The target is a chemoreceptor zinc-binding domain-containing protein from Roseicella aquatilis, or possibly one domain of it. Its site is a helical surface where hydrophobic side chains lie among lysines, and the binder is a nanobody of 118 residues.

Target sequence: MTGFPRVPSRIVNCGAVRMSEFLNSAISAHLSWKGQLRRAMESPTSLNVAEAESDCLCSLGKWLQGTKGKERDSSEFKSLVASHATFHKAAGRVARLIQAGKQQEATAALEGGEFATASKETVKAIMALKTKLAAA

Starting nanobody: QVQLVEYGGGSVQAGGYLRLSCVASGSDFFILDAGWYRQAPGKERELVASIDFLDKTKYADSVKGRFTISRDNAKNTVYLQMNSLKPEDTAVYYCAAEIYTTGTKNYWGQGTQVTVSS

Predicted starting complex, target first:
């Protein structure tokens, strides 16, 4: 029926409320990546490149992969899959530059328009999906 | 629908300080980019400070070092801390924001008066 993660279905619309809270948490988590990467430039040993570059290791990524049903057909869902993958590609590029000790290049990539655009598009896509699911 | 409302304007003596708040209210929105503008009588509206989606800031040369823009996404609020105020800072201050709902739109507040006396 729905593409939501498996939850007890005892309360009608409980899934919609939980999904809105989940998607809000996903926004916050993805907004935090700039700060995490900037901190990693100061302390590179804290950096997890696999988490930065992979679109399937974060909670949103796991949810996108596990979602079944007709929700996958919506343009909102497809846009989120694409923008989220682009975001982690941009984050991974910064993370690999930090790991390689190329701090000036990492700073330019983090502060550059590509990373900011990918972040903005991902949040917009999350909001669009949230609105779509609330209307259902 | 989303509305922006400015708070914290008023009168202060030169050298004083004020903190402006711009509160966005409405249902299901996210503030993308935001800024503070001002307009003195007989002058064009000018950008004072902006803050982008990831907290990158810009300032007009006339306010650098004295004004600080910030944001709190949890409260849907954008702030302007104004220190070391000068009479030439006297103006109506407007909040503006690019806000996403089902699409992206620009919104303006109605403005708040700041008056700095000698």
């Amino acid at each position: 029926m729905t593409g939501f993660p498996r939850v007890p279905s005892r309360i009608v619309n409980c899934g919609a409320v939980r999904m809105s809270e989940f998607l809000n948490s996903a926004i916050s988590a993805h907004l935090s990546w700039k700060g995490q990467l900037r901190r990693a430039m100061e302390s590179p040993t804290s950096l997890n490149v696999a988490e930065a570059e992979s679109d399937c290791l974060c909670s949103l990524g796991k949810w996108l992969q596990g979602t079944k049903g007709k929700e996958r057909d919506s343009s909102e869902f497809k846009s989120l899959v694409a923008s989220h993958a682009t975001f982690h590609k941009a984050a991974g590029r910064v993370a690999r530059l930090i790991q390689a000790g190329k701090q000036q290049e990492a700073t330019a990539a983090l502060e550059g328009g590509e990373f900011a655009t990918a972040s903005k598009e991902t949040v917009k896509a999350i909001m669009a999906l949230k609105t779509k699911l609330a209307a259902a | 629908q989303v509305q922006l409302v400015e708070y914290g304007g008023g009168s202060v003596q030169a050298g004083g300080y004020l903190r402006l708040s711009c509160v966005a209210s409405g249902s299901d929105f996210f503030i993308l980019d935001a800024g503070w503008y001002r307009q003195a009588p007989g002058k064009e509206r000018e950008l004072v400070a902006s803050i982008d989606f990831l907290d990158k800031t810009k300032y007009a040369d006339s306010v650098k070092g004295r004004f600080t823009i910030s944001r709190d996404n949890a409260k849907n609020t954008v702030y302007l801390q104004m220190n070391s105020l000068k009479p030439e800072d006297t103006a109506v201050y407007y909040c503006a924001a690019e806000i996403y709902t089902t699409g992206t739109k620009n919104y303006w507040g109605q403005g708040t008066q700041v008056t700095v006396s000698s």

Numbering is sequential along each chain and follows no antibody scheme. At the start, the nanobody's F30 in CDR1 and F53 in CDR2 share the target's L31 and V123, while its L32, L54 and Y100 cover neighbouring surface. Binder D33 and E98 pair with target K120, and binder D28 with target K130. Every structure here is computed, and every verdict on binding comes from a prediction of the interface, with nothing measured. Each mutant is made from, and compared with, the best design so far, called the parent.

Replacing D with N at position 33 and L with P at position 54 is predicted to impair binding severely. In the parent, D33 in CDR1 forms a salt bridge with target K120, while L54 in CDR2 lies against target K34, F115, A116 and S119, with a backbone hydrogen bond to K34. The mutant has no reliable placement. Asparagine removes a charge and proline constrains the backbone, so either could be responsible.

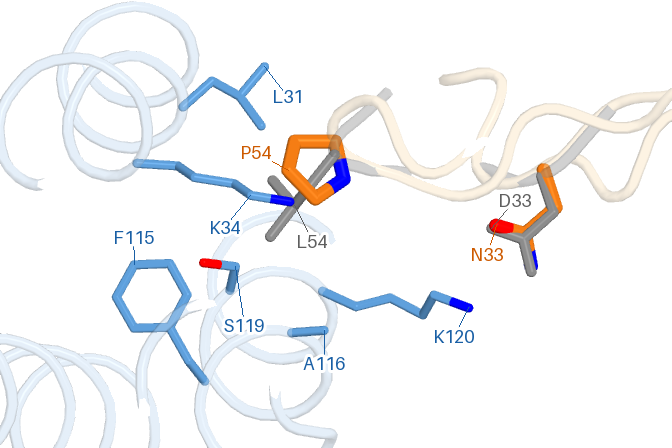
D to N at position 33 and L to P at position 54, overlaid on the parent's pose, with old side chains gray, new ones orange and target residues, including K34, F115 and K120, blue. Only one of the repeated predictions is pictured each time, with dashes for its possible hydrogen bonds; only those that persist from model to model count as bonds in the text.

With F to A at position 30, the modelled interface deteriorates sharply. The parent's ring covers target I27, L31 and V123, and the mutant cannot be placed with confidence. A methyl group is probably too small to cover this hydrophobic patch.

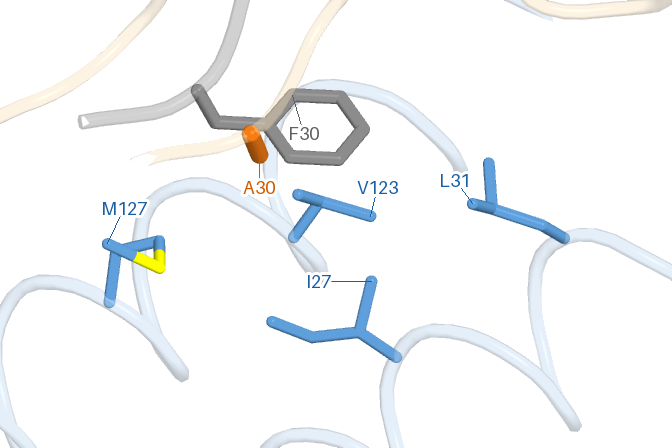
F to A at position 30, with target I27, L31, V123 and M127.

The mutant carrying F to Y at position 30 underperforms in silico. Its pose is uncertain, although the setback is smaller than with alanine. Keeping the ring may preserve some packing, while the added hydroxyl would be costly to bury among nonpolar target side chains.

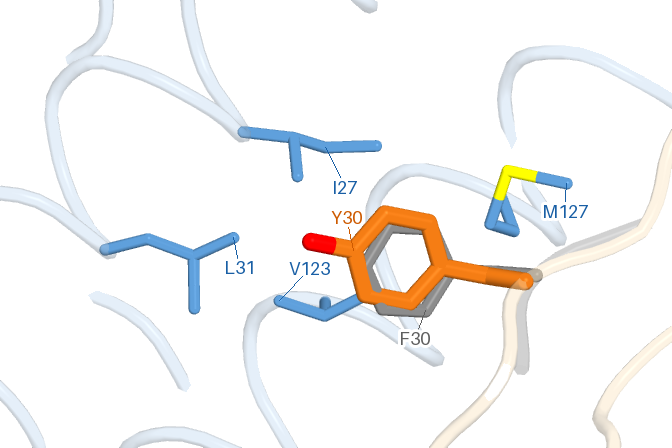
F to Y at position 30, beside target I27, L31, V123 and M127.

L to I at position 32, in CDR1, is predicted to impair binding greatly. Leucine rests against target K120 and K124, whose long hydrocarbon stems offer a packing surface, and no dependable pose emerges for isoleucine. The two are the same size, which suggests that branching next to the backbone is the difficulty.

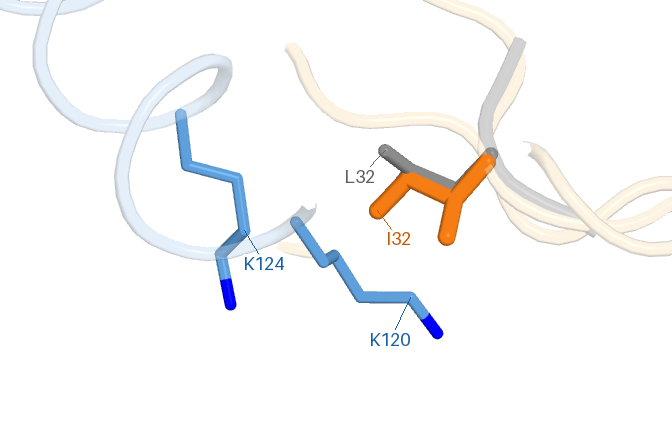
L to I at position 32, overlaid on the parent's pose, with target K120 and K124.

K to R at position 56, in CDR2, underperforms by a wide margin in silico. The lysine only grazes target E111, and arginine keeps its positive charge, yet the mutant has no settled binding mode. The contacts do not explain so large a loss.

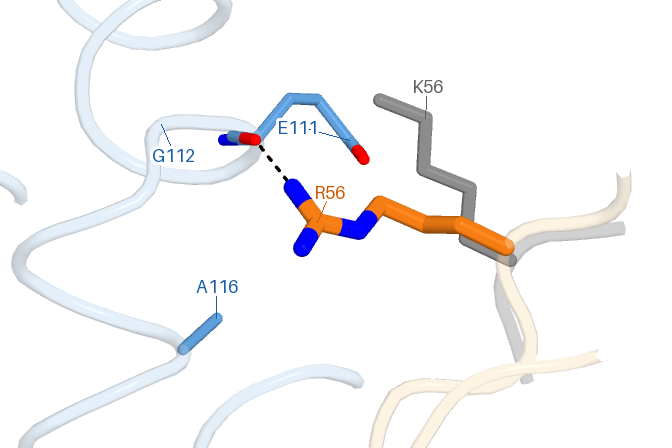
K to R at position 56, near target E111, G112 and A116.

After F to Q at position 53, the modelled interface deteriorates badly. The parent's ring spans target L31, S119, K120 and V123, whereas the mutant's placement is unclear. A flexible polar amide is probably a poor substitute on this largely nonpolar surface.

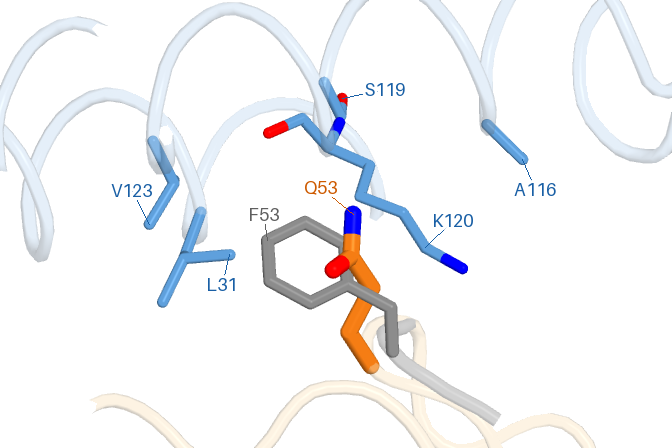
F to Q at position 53, overlaid on the parent's pose, with target L31, S119, K120 and V123.

Together, D to W at position 28 and T to D at position 101 are predicted to impair binding heavily. Tryptophan puts a bulky ring in CDR1 where aspartate pairs with target K130, and the new aspartate adds charge in CDR3 where threonine brushes target T131. The mutant's geometry is unreliable, and the effects cannot be separated.

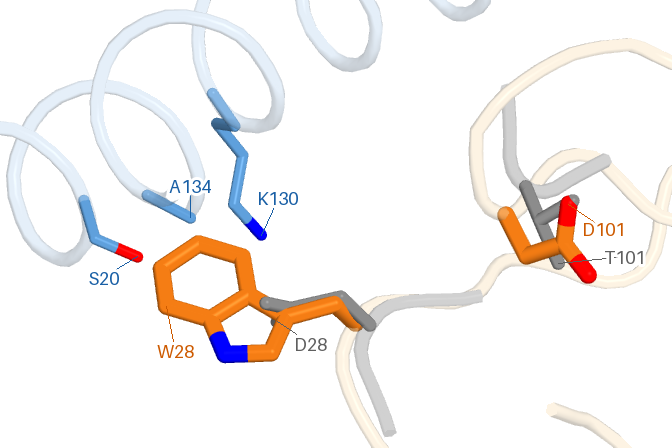
D to W at position 28 and T to D at position 101, with target S20, K130 and A134.

A mutant combining D to P at position 33 with Y to M at position 100 strongly underperforms in silico. It gives up both the charge that meets target K120 and the CDR3 ring that lies on target K124 and M127, and it yields no trustworthy pose. Both mutants lacking D33 fare poorly, which hints that its salt bridge matters, but each carries a second replacement.

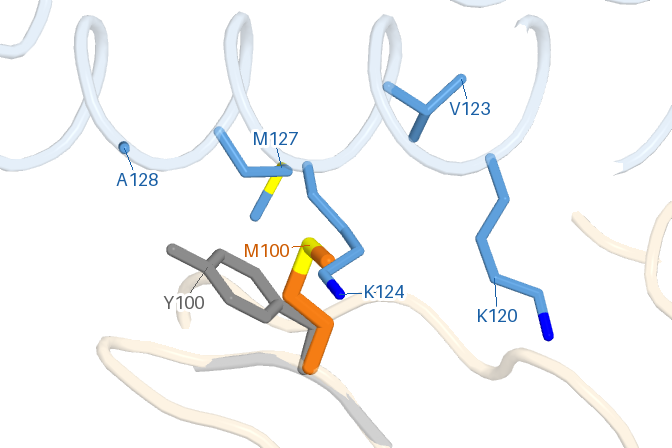
Y to M at position 100, overlaid on the parent's pose, with target residues including K124, M127 and A128.

F to Y at position 53 makes the modelled interface deteriorate steeply. Only a hydroxyl is added to the ring that meets target L31 and V123, yet the complex is no longer predicted with confidence. Taken with glutamine, this suggests that polar groups are unwelcome here, though tyrosine may also be too long.

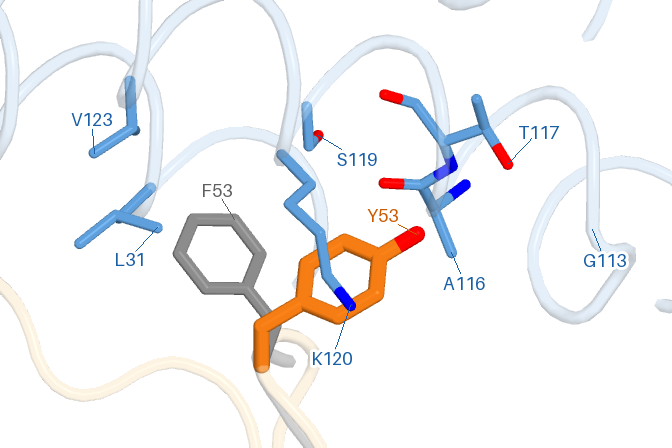
F to Y at position 53, overlaid on the parent's pose, with target L31, A116, S119, K120 and V123.

D to L at position 28 is predicted to improve binding, and this mutant becomes the parent. The salt bridge to target K130 gives way to light contact with target M127, T131 and A134, and binder L54 loses its backbone hydrogen bond to target K34. Neither polar interaction therefore appears essential. An exposed salt bridge often yields little net benefit, and a moderately sized nonpolar group may suit this end of the site better, though such faint contacts explain the gain only in part.

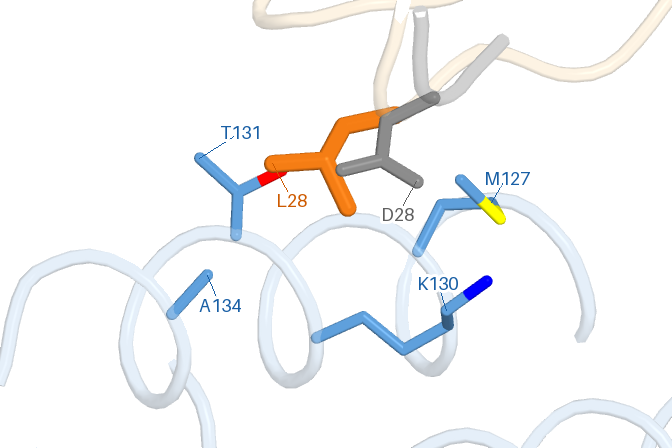
D to L at position 28, with target M127, K130, T131 and A134.

With F to L at position 53 and T to S at position 104, the modelled interface improves, and both replacements join L28 in the new parent. Just before the change, F53 contacts target L31, A116, S119 and K120; leucine keeps L31 and K120 and trades the others for V123. In CDR3, residue 104 skims target K124 either way. A better hydrophobic fit at 53 is plausible and agrees with the glutamine and tyrosine results, but neither replacement is tested alone.

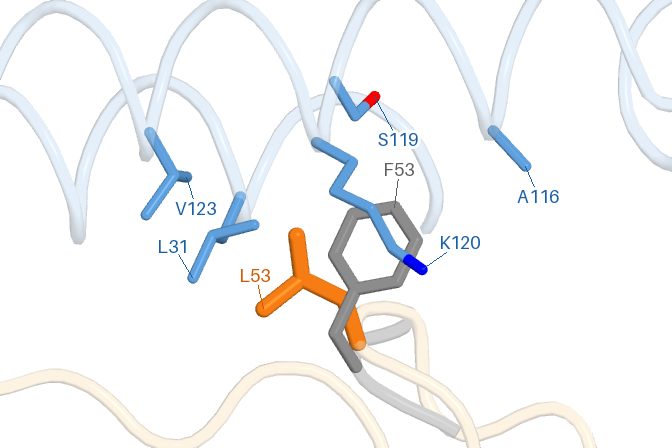
F to L at position 53, among target L31, A116, S119, K120 and V123.

Pairing L to T at position 28 with F to W at position 30 gives a mutant that greatly underperforms in silico. L28, which in this parent sits against target A134, yields to a threonine that only brushes target M127 and K130. Tryptophan retains the phenylalanine's partners, target I27, L31, V123 and M127. Hydrogen bonds appear from binder K56 to the backbone of target E111 and from the backbone of binder T101 to target T131, without rescuing the design. Lost packing at 28 or crowding at 30 could be the cause.

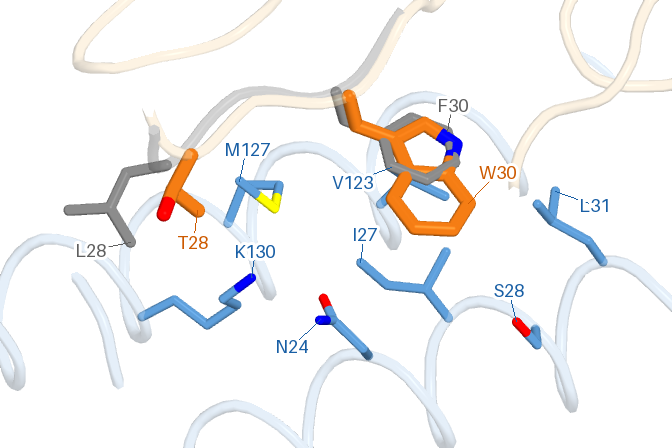
L to T at position 28 and F to W at position 30, with target I27, L31, V123, M127 and K130.

K to V at position 56 is predicted to impair binding. Both side chains make only glancing contact with target K34 and E111, so the contacts offer little explanation. Losing a positive charge near E111 may contribute, but the arginine result in the starting design suggests that charge alone is not enough.

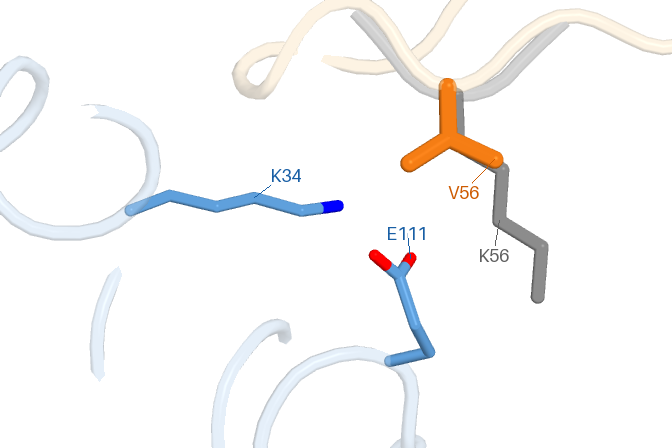
K to V at position 56, near target K34 and E111.

T to G at position 102 and N to T at position 106, both in CDR3, leave predicted binding essentially unchanged, and the parent stays. Glycine gives up a faint contact with target T131, while residue 106 has no lasting contact in either form. Both positions seem peripheral.

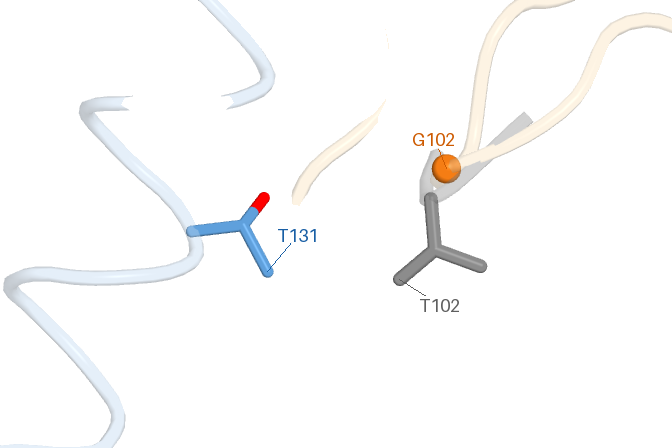
T to G at position 102, with target T131.

When F to W at position 30 accompanies Y to Q at position 100, the modelled interface deteriorates drastically. In the parent, F30 covers the hydrophobic patch and Y100 lies on target K124, with both rings reaching target M127. The mutant has no well-defined pose. Tryptophan may be too large, or glutamine may lack the necessary flat surface; both W30 mutants fare poorly, but neither isolates that replacement.

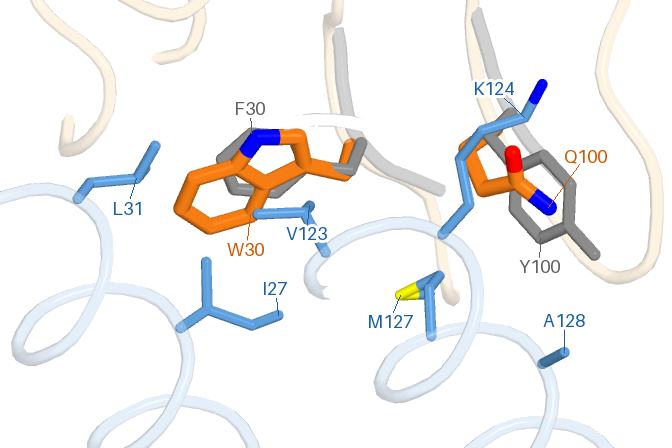
F to W at position 30 and Y to Q at position 100, with target I27, L31, V123, K124 and M127.

F to S at position 29, in CDR1, performs about as well as the parent in silico and is not carried forward. Either residue just reaches target M127, although neighbouring binder F30 loses its packing against target L31 in the mutant. Tolerance of so different a side chain suggests that the ring at 29 contributes little.

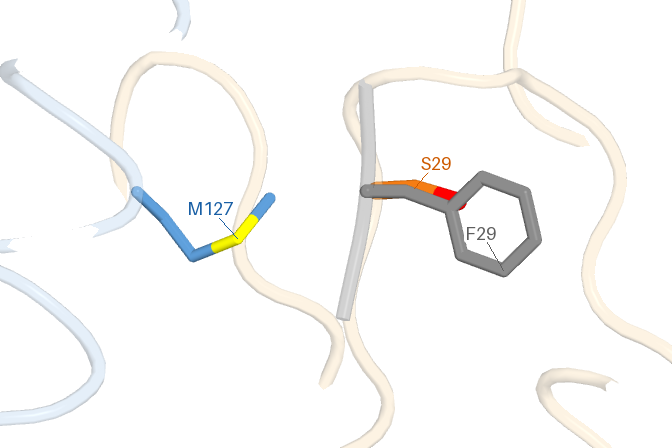
F to S at position 29, beside target M127.

On its own, T to G at position 102 makes no appreciable difference to predicted binding, so the parent is kept. The marginal contact with target T131 again disappears, supporting the view that it is dispensable.

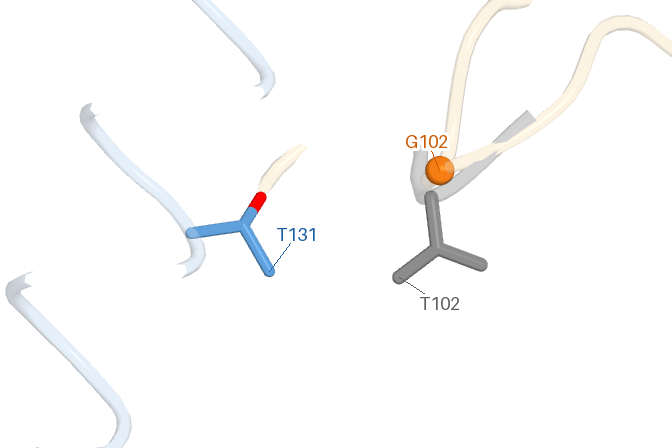
T to G at position 102, near target T131.

The best design overall carries D to L at position 28, F to L at position 53 and T to S at position 104. It far outperforms the starting nanobody in silico, and its interface is predicted with confidence.

Final nanobody: QVQLVEYGGGSVQAGGYLRLSCVASGSLFFILDAGWYRQAPGKERELVASIDLLDKTKYADSVKGRFTISRDNAKNTVYLQMNSLKPEDTAVYYCAAEIYTTGSKNYWGQGTQVTVSS

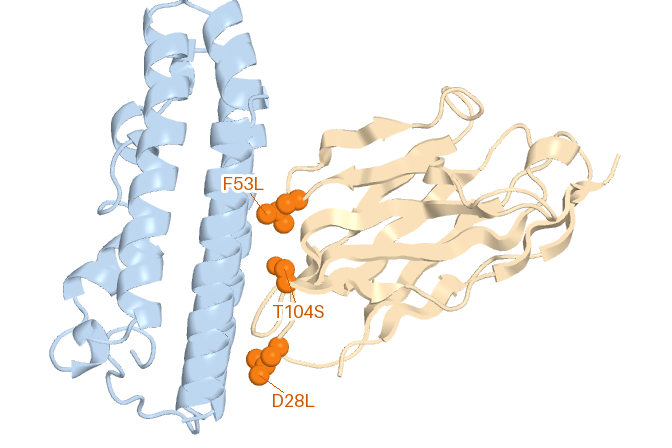
The whole final complex, with the target pale blue, the binder pale orange and side chains that differ from the start as orange spheres.

For this target, the predictions favor closely fitted hydrophobic side chains over its I27, L31, V123 and M127. On the binder, that means phenylalanine at 30, where alanine and tyrosine both do worse, and a nonpolar residue at 53, with leucine alongside S104 the best combination seen. Leucine is also preferred to aspartate at 28, near target A134, and to isoleucine at 32, against target K120 and K124.

Around this core, the favored design keeps L54 against target F115 and its neighbours, Y100 over target K124 and M127, and the acidic D33 and E98 paired with target K120. Support for these is less direct, since binder positions 33, 54 and 100 change only in double mutants and 98 is untested. Lysine remains the preferred residue at binder position 56 despite its slight contact, while 29, 102 and 106 tolerate the replacements tried. The predictions argue against polar groups at 30 or 53, shrinking 30 to alanine and branching near the backbone at 32, and more tentatively against tryptophan at 28 or 30 and proline at 33 or 54.